# Substitutions in a minibinder against lipoate–protein ligase

The target is lipoate–protein ligase from *Thermogladius calderae*.

Target sequence: MRIGVYEHKARKGLIRVSLKIVEGVIEEATITGDFFIYPEDALFELESTLRGTKASWAEVSSKLDEFFSRGVELAGSTPEDFKTALKKALVEAGVHGEA

Starting binder sequence: GREEYLRINRDLREAQARQFAKRGVDIRSKEAVKRAGVSILEELESGELKSDAFRNWLDYNRGPGKPLSKEVIENLGDIFAEEYMIVREKEEQQ

Folding the sequences together gives this model.
Amino acid sequence: MRIGVYEHKARKGLIRVSLKIVEGVIEEATITGDFFIYPEDALFELESTLRGTKASWAEVSSKLDEFFSRGVELAGSTPEDFKTALKKALVEAGVHGEA
Amino acid sequence: GREEYLRINRDLREAQARQFAKRGVDIRSKEAVKRAGVSILEELESGELKSDAFRNWLDYNRGPGKPLSKEVIENLGDIFAEEYMIVREKEEQQ
């Protein structure tokens, strides 16, 4: 079991990511911070999508790109802020940040 | 989790509305909403205002016990104002 927690300081505020990785797969993902996302359920859909995803930047980045293509509204953060936060959380969990 | 996140956001919006009403804030003005939000956050940090709704949101999203610097207060004021306007627009369309 590996845990990666990263608190990314974006321009307006922070994004905190917590990942639990078991046998190379994300078992849990929690994302909080100085942002609002609309519709509000979209955040949990993202967390749910990440659950079961291979713990690699290539796979996670693909899921994030797909998620943000749905036209969710963000206040306080950008899709790039989320991508950076997740990439660094993977590194903290011992996953190298290669594509 | 989801239920807690949704409850915390709802409680924050309700607390903002109560504070804006008390202060006579022109809620059609994003700038006025932002200035009020900054004042509320300053009063929370100084202890002049106590609000479980604002404190719970901060604890959930930023972690408990994080101090609010002037820069953070200004940025959160912007973020809260942006969200307030988004939510108002969506409610008016329904």

All structures and outcomes described here are computed predictions, and none has been checked by experiment.

## Variant 1: N61Y

The binder's Asn61, in helix 3, lay against Gly33 in a target strand and hydrogen-bonded to its backbone through both side chain and main chain. Replacing it with tyrosine was predicted to be severely damaging.

The ring touched the target's Thr32 and Gly33, but the hydrogen bonds disappeared, and the neighboring binder residue Tyr60 lost hold of Thr32. Glycine leaves a backbone exposed, which probably suits a compact polar partner better than a bulky ring.

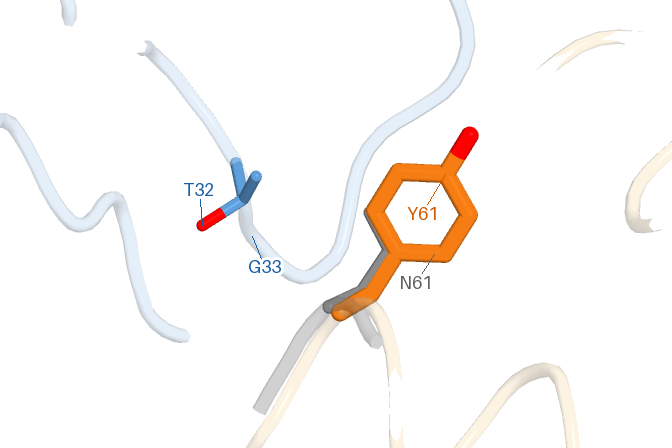
N61Y beside the target's Thr32 and Gly33, with the old side chain in gray, the new one in orange and target residues in blue. Throughout, dashed lines are the polar contacts of just the one model drawn; only those that persist from model to model count as bonds in the text.

## Variant 2: E82A

Glu82, in the binder's helix 4, rested against the target's Ala75. With alanine in its place, predicted affinity was essentially unchanged.

Ala82 only grazed Ala75. Elsewhere, the binder's Asn61 gained a backbone hydrogen bond to the target's Thr32, while its Asn75 lost one to the target's Lys12. The glutamate's contact seemed dispensable, and the starting sequence remained the best design so far.

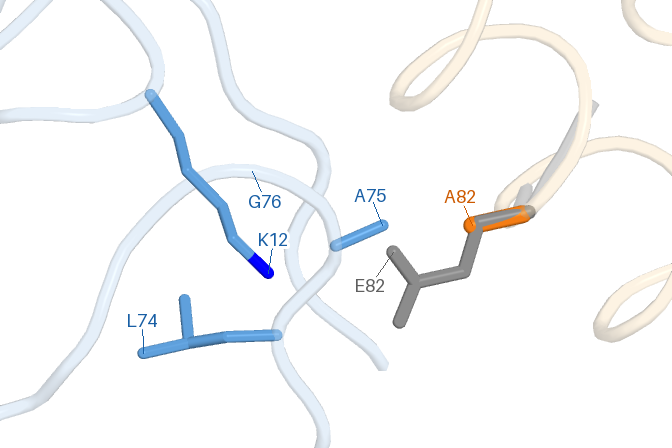
E82A with the target's Lys12, Leu74, Ala75 and Gly76.

## Variant 3: K90L

Farther along helix 4, the binder's Lys90 leaned on the target's Tyr38 and formed a salt bridge with Glu73. Leucine here was predicted to be tolerated, without advantage.

Leu90 kept the contact with Tyr38 and gave up the salt bridge. Exposed ion pairs often contribute little because water competes for both charges, which may explain the indifference.

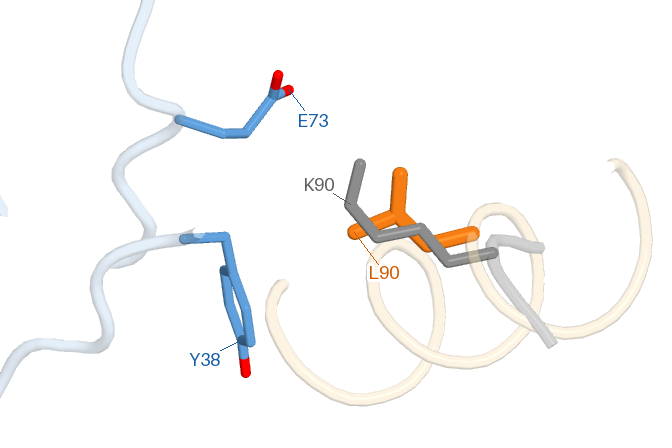
K90L next to the target's Tyr38 and Glu73.

## Variant 4: R2S

Arg2, in the binder's helix 1, paired with Asp41 and touched Phe44, both in a target helix. The serine variant came out level with the starting design in the prediction.

Ser2 still reached Phe44, but the salt bridge was gone. The binder also lost the contact from Tyr5 to the target's Phe44 and the hydrogen bond from Asn9 to the target's Glu40. This end of helix 1 apparently had some slack.

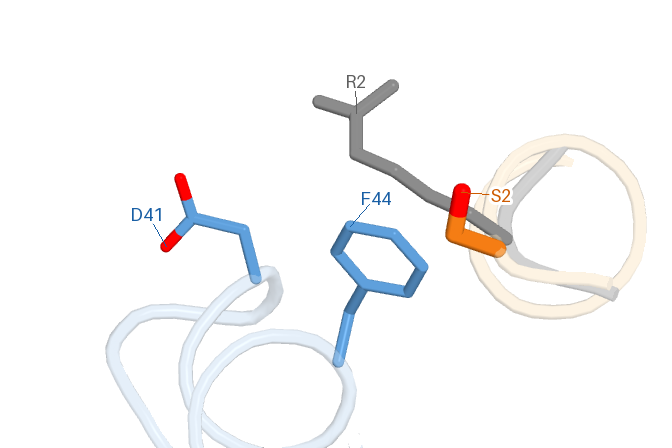
R2S near the target's Asp41 and Phe44.

## Variant 5: K90F

Phenylalanine next replaced the binder's Lys90, the partner of the target's Tyr38 and Glu73. The substitution was expected neither to enhance nor to reduce affinity appreciably.

Like leucine, Phe90 met Tyr38 and could not form the salt bridge. Lysine's hydrocarbon stem, a branched chain and a ring all served about equally, suggesting that some nonpolar contact with Tyr38 was sufficient.

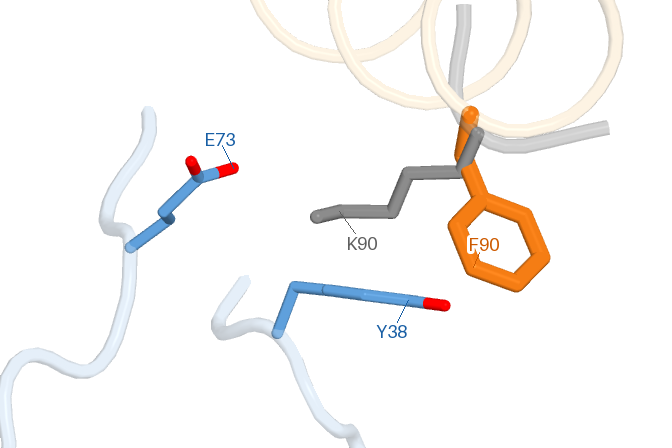
K90F alongside the target's Tyr38 and Glu73.

## Variant 6: N9Y

The binder's Asn9, in helix 1, touched the target's Phe36 and hydrogen-bonded to Glu40. With tyrosine there, the design was expected to be a weaker binder, and it was set aside.

Tyr9 stayed against Phe36 and hydrogen-bonded to the backbone of the target's Phe35, but no longer engaged Glu40. The binder's Asn61 also lost its main-chain bond to the target's Gly33. In this setting, the new bond may have been poor compensation for letting go of Glu40.

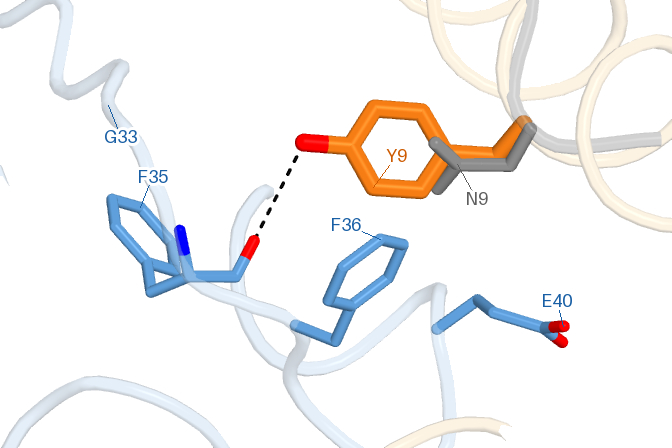
N9Y among the target's Gly33, Phe35, Phe36 and Glu40.

## Variant 7: V87Y

Val87, in the binder's helix 4, only brushed the target's Tyr38. A tyrosine substitution left the predicted stability of the complex about where it was.

The larger residue found no lasting partner on the target. Extra bulk presumably adds little unless the helix points it toward a surface it can cover.

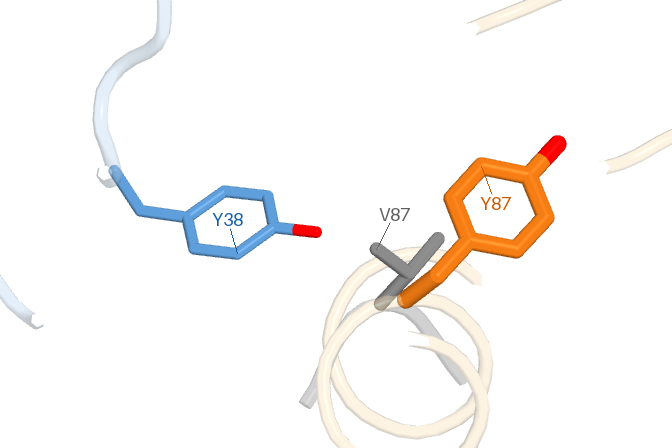
V87Y and the target's Tyr38.

## Variant 8: R2K

This variant put lysine in place of the binder's Arg2, which contacted the target's Asp41 and Phe44. It was predicted to be tolerated, with no real gain.

Lys2 preserved both the salt bridge and the contact with Phe44, as might be expected of another long, positive side chain. Since serine had done about as well, the charge was probably optional.

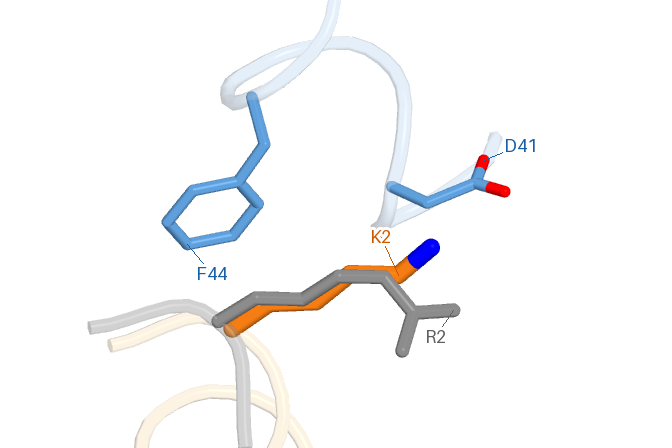
R2K beside the target's Asp41 and Phe44.

## Variant 9: S39E

Ser39, in the binder's helix 2, had no persistent contact with the target. Changing it to glutamate came out neither ahead nor behind in the prediction.

Glu39 also stayed clear of the target, so its added charge probably sat too far from the interface to matter.

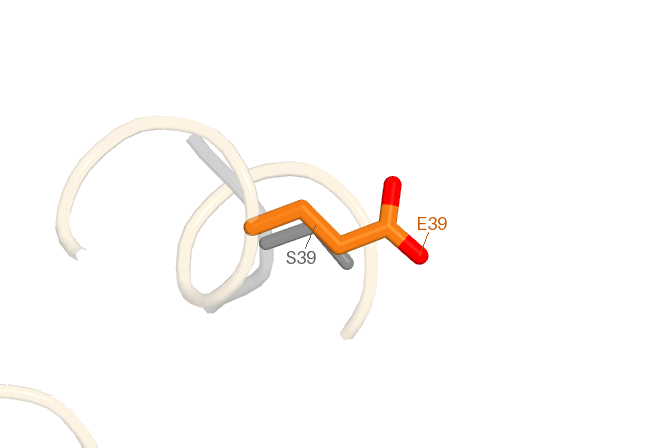
S39E, with no target residue close enough to be drawn.

## Variant 10: R62F

The binder's Arg62, in helix 3, lay against Asp34 in a target loop and formed a salt bridge with it. Phenylalanine was predicted to destabilize the complex greatly.

The binder could no longer be placed reliably, so no new contacts could be read. A likely cause was that a nonpolar ring cannot balance the aspartate's charge. Unlike the salt bridges at binder positions 2 and 90, this one appeared important.

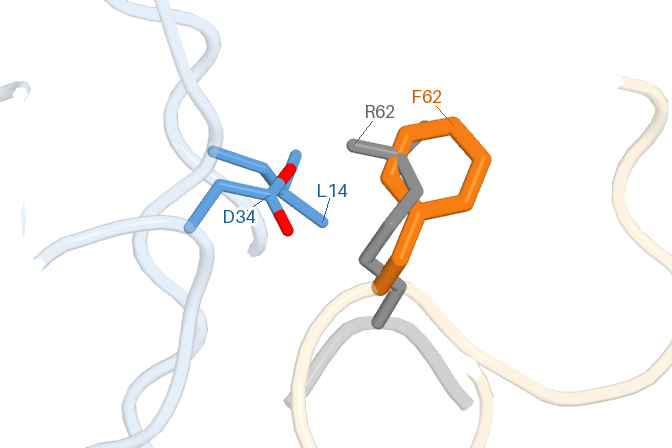
R62F with the target's Leu14 and Asp34.

## Variant 11: G1E

Gly1, at the binder's amino terminus, made only glancing contact with the target's Phe44. Glutamate was expected to leave affinity much the same.

Glu1 did not settle on the target, and the binder's Arg2 switched its salt bridge from the target's Asp41 to Glu47. That easy exchange suggested a loosely held edge of the interface.

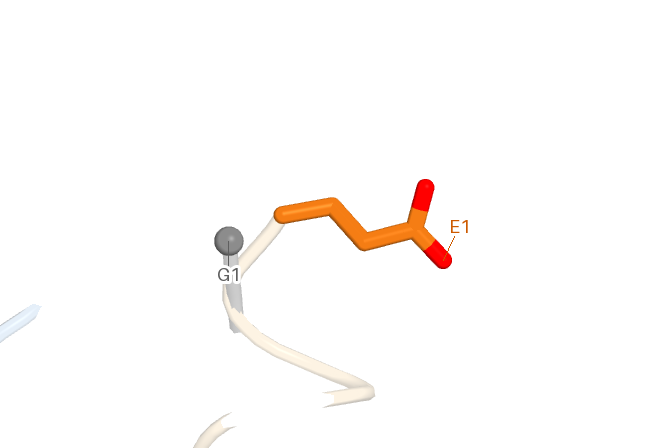
G1E, with no target residue near enough to show.

## Variant 12: I79Y

Ile79, in the binder's helix 4, nestled among the target's Lys12, Asp34, Phe36 and Gly76. The tyrosine variant came out far behind in the prediction.

The modelled complex had no dependable arrangement. Isoleucine was closely surrounded, so the longer, rigid tyrosine probably could not fit without pushing the proteins apart.

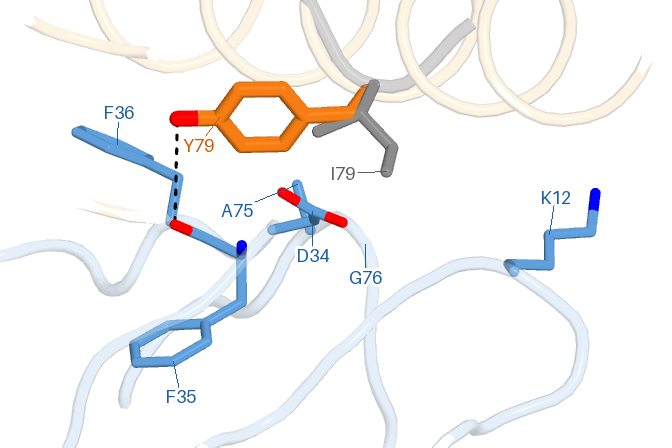
I79Y amid the target's Lys12, Asp34, Phe35, Phe36, Ala75 and Gly76.

## Variant 13: E83H

One helical turn farther on, the binder's Glu83 sat against the target's Phe36. Histidine was predicted to be advantageous, and this variant became the best design so far.

His83 kept the contact with Phe36. The binder's Asn9 and Ile86 now pressed against the target's Glu40 and Glu73, respectively, while its Lys66 left the target's Leu14. A mostly neutral ring plausibly suited the phenylalanine better than a carboxylate, and it removed a negative charge near the target's Glu40.

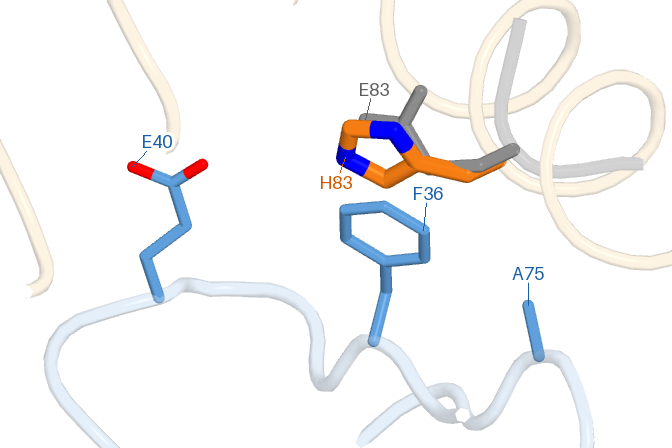
E83H next to the target's Phe36, Glu40 and Ala75.

## Variant 14: E82K

With E83H carried forward, lysine replaced the binder's Glu82, which still touched the target's Ala75. The charge reversal was predicted to be roughly neutral and was not kept.

Lys82 had no regular target partner, and the binder's Asn75 and Ile79 lost interactions with the target's Lys12, while its Tyr5 gained contact with the target's Glu40. Together with E82A, this suggested that position 82 was permissive.

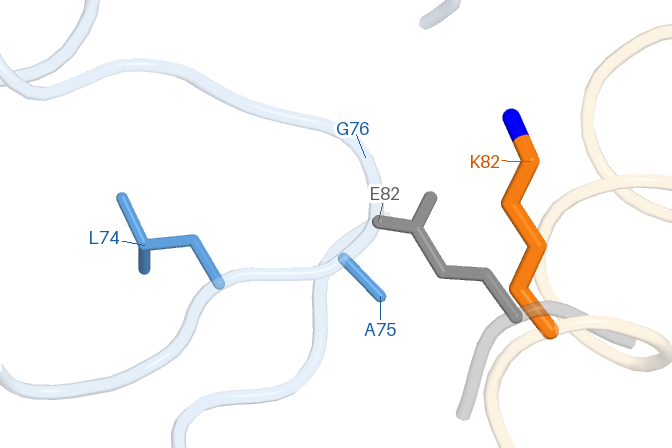
E82K near the target's Leu74, Ala75 and Gly76.

## Variant 15: E89K

Glu89, late in the binder's helix 4, did not consistently reach the target. Lysine here was expected to enhance affinity, making E83H/E89K the best design so far.

Lys89 did not reach the target either, so direct contacts did not explain the gain. The binder's His83 now touched and hydrogen-bonded to the target's Tyr38, although its Ile86 left the target's Glu73 and its Lys66 approached the like-charged Arg16 of the target. Longer-range attraction to the target's acidic residues was one possibility.

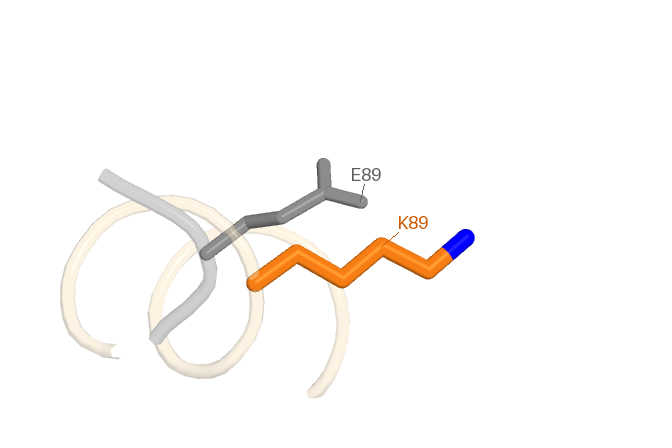
E89K, with no target residue within drawing range.

## Variant 16: N9Y

Tyrosine was tried again at binder position 9, now in E83H/E89K, where Asn9 merely rested against the target's Glu40. The variant was predicted to stabilize the complex, and N9Y/E83H/E89K became the best design so far.

Tyr9 spanned the target's Phe36 and Glu40. The binder's Tyr5 gained a hydrogen bond to the Glu40 backbone, and its Asp78 and Ile79 gained contact with the target's Lys12 and Ala75, respectively. Losses included the main-chain bond from binder Asn61 to target Gly33, as in variant 6.

Why had the same substitution come out behind before? Then, it cost a hydrogen bond to Glu40 and left that residue behind. Here Asn9 had no such bond to lose, and the ring kept Glu40 while adding Phe36. Its value apparently depended on the surrounding sequence.

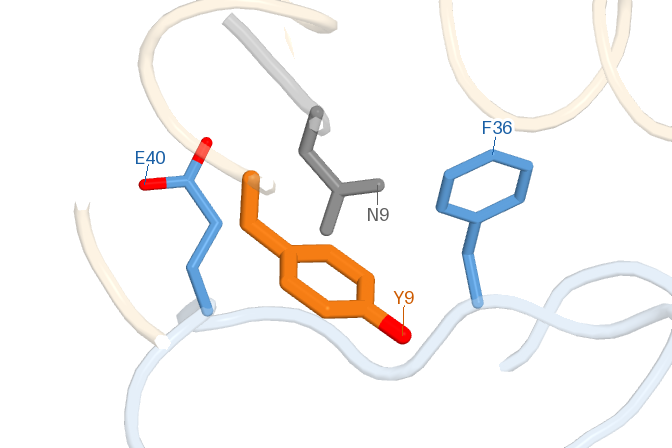
N9Y beside the target's Phe36 and Glu40.

## Variant 17: I79Q

The binder's Ile79, now surrounded by the target's Lys12, Asp34, Phe36, Ala75 and Gly76, was changed to glutamine. This was expected to reduce affinity, and isoleucine was retained.

Gln79 hydrogen-bonded to the target backbone at Lys12, Asp34 and Phe35, but lost close packing with Asp34 and Ala75. The binder's Asn75 and Asp78 lost interactions with the target's Lys12, and its Glu82 lost a salt bridge to the target's Arg11. Burying an amide means stripping away its water, a cost the new bonds may not have repaid. With I79Y, this pointed to a site that prefers a moderately sized hydrophobic residue.

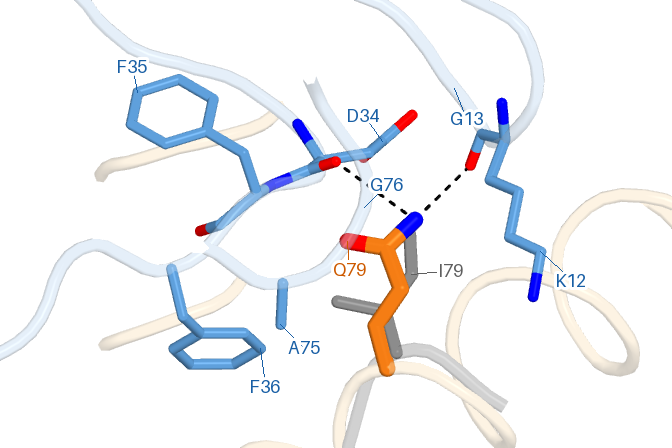
I79Q among the target's Lys12, Gly13, Asp34, Phe35, Phe36, Ala75 and Gly76.

## Variant 18: W57L

Trp57, in the binder's helix 3, lay against the target's Phe36. The leucine variant was predicted to be damaging and was not adopted.

Leu57 still touched Phe36, and the binder's Asn61 regained its main-chain bond to the target's Gly33. However, the binder's Tyr5 and Arg13 lost their polar bonds to the target's Glu40, and its Tyr60 left the target's Thr32. The broad indole probably both covered Phe36 and supported the surrounding helices in a way leucine could not.

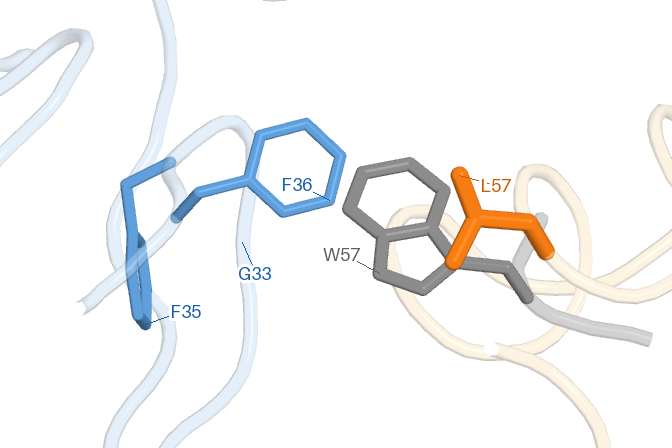
W57L with the target's Gly33, Phe35 and Phe36.

## The final design and what the target wants

The best design overall was N9Y/E83H/E89K, from variant 16. It had a confidently modelled interface and was expected to be a much stronger binder than the starting design.

Final binder sequence: GREEYLRIYRDLREAQARQFAKRGVDIRSKEAVKRAGVSILEELESGELKSDAFRNWLDYNRGPGKPLSKEVIENLGDIFAEHYMIVRKKEEQQ

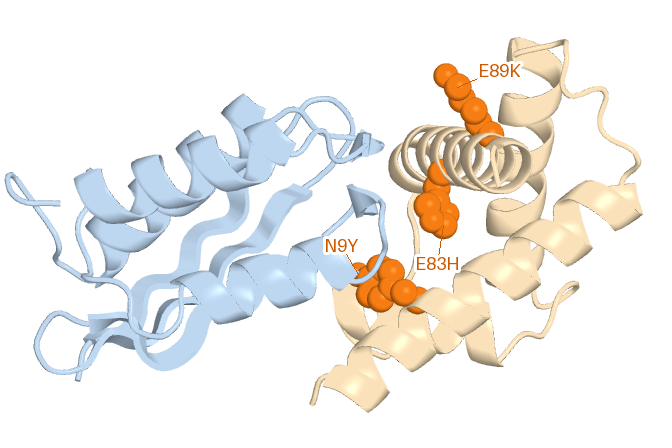
The whole final complex, with the target in pale blue, the binder in pale orange and the side chains that differ from the start as orange spheres.

The predictions favor a largely aromatic and hydrophobic cluster around the target's Phe36, supplied by the binder's Tyr9, Leu12, Trp57, Ile79, Phe80 and His83. Of those varied, position 57 preferred the large tryptophan, 79 the branched, nonpolar isoleucine, and 83 histidine over glutamate. Tyrosine at 9 helped only once E83H/E89K was present.

Around this cluster, they favor polar partners matched to the target: a compact hydrogen-bonding Asn61 for the backbone of target Gly33, and a positive Arg62 for target Asp34. The binder's Arg13 also paired with the target's Glu40, and its Asn75 and Asp78 engaged the target's Lys12, though these were never varied. Lysine was preferred to glutamate at binder position 89 despite making no direct contact.

Binder positions 1, 2, 39, 82, 87 and 90 accepted the substitutions tried with little predicted change. The predictions argue against bulky rings at 61, 62 or 79, against shrinking Trp57, and against trading the hydrophobic fit of Ile79 for extra hydrogen bonds.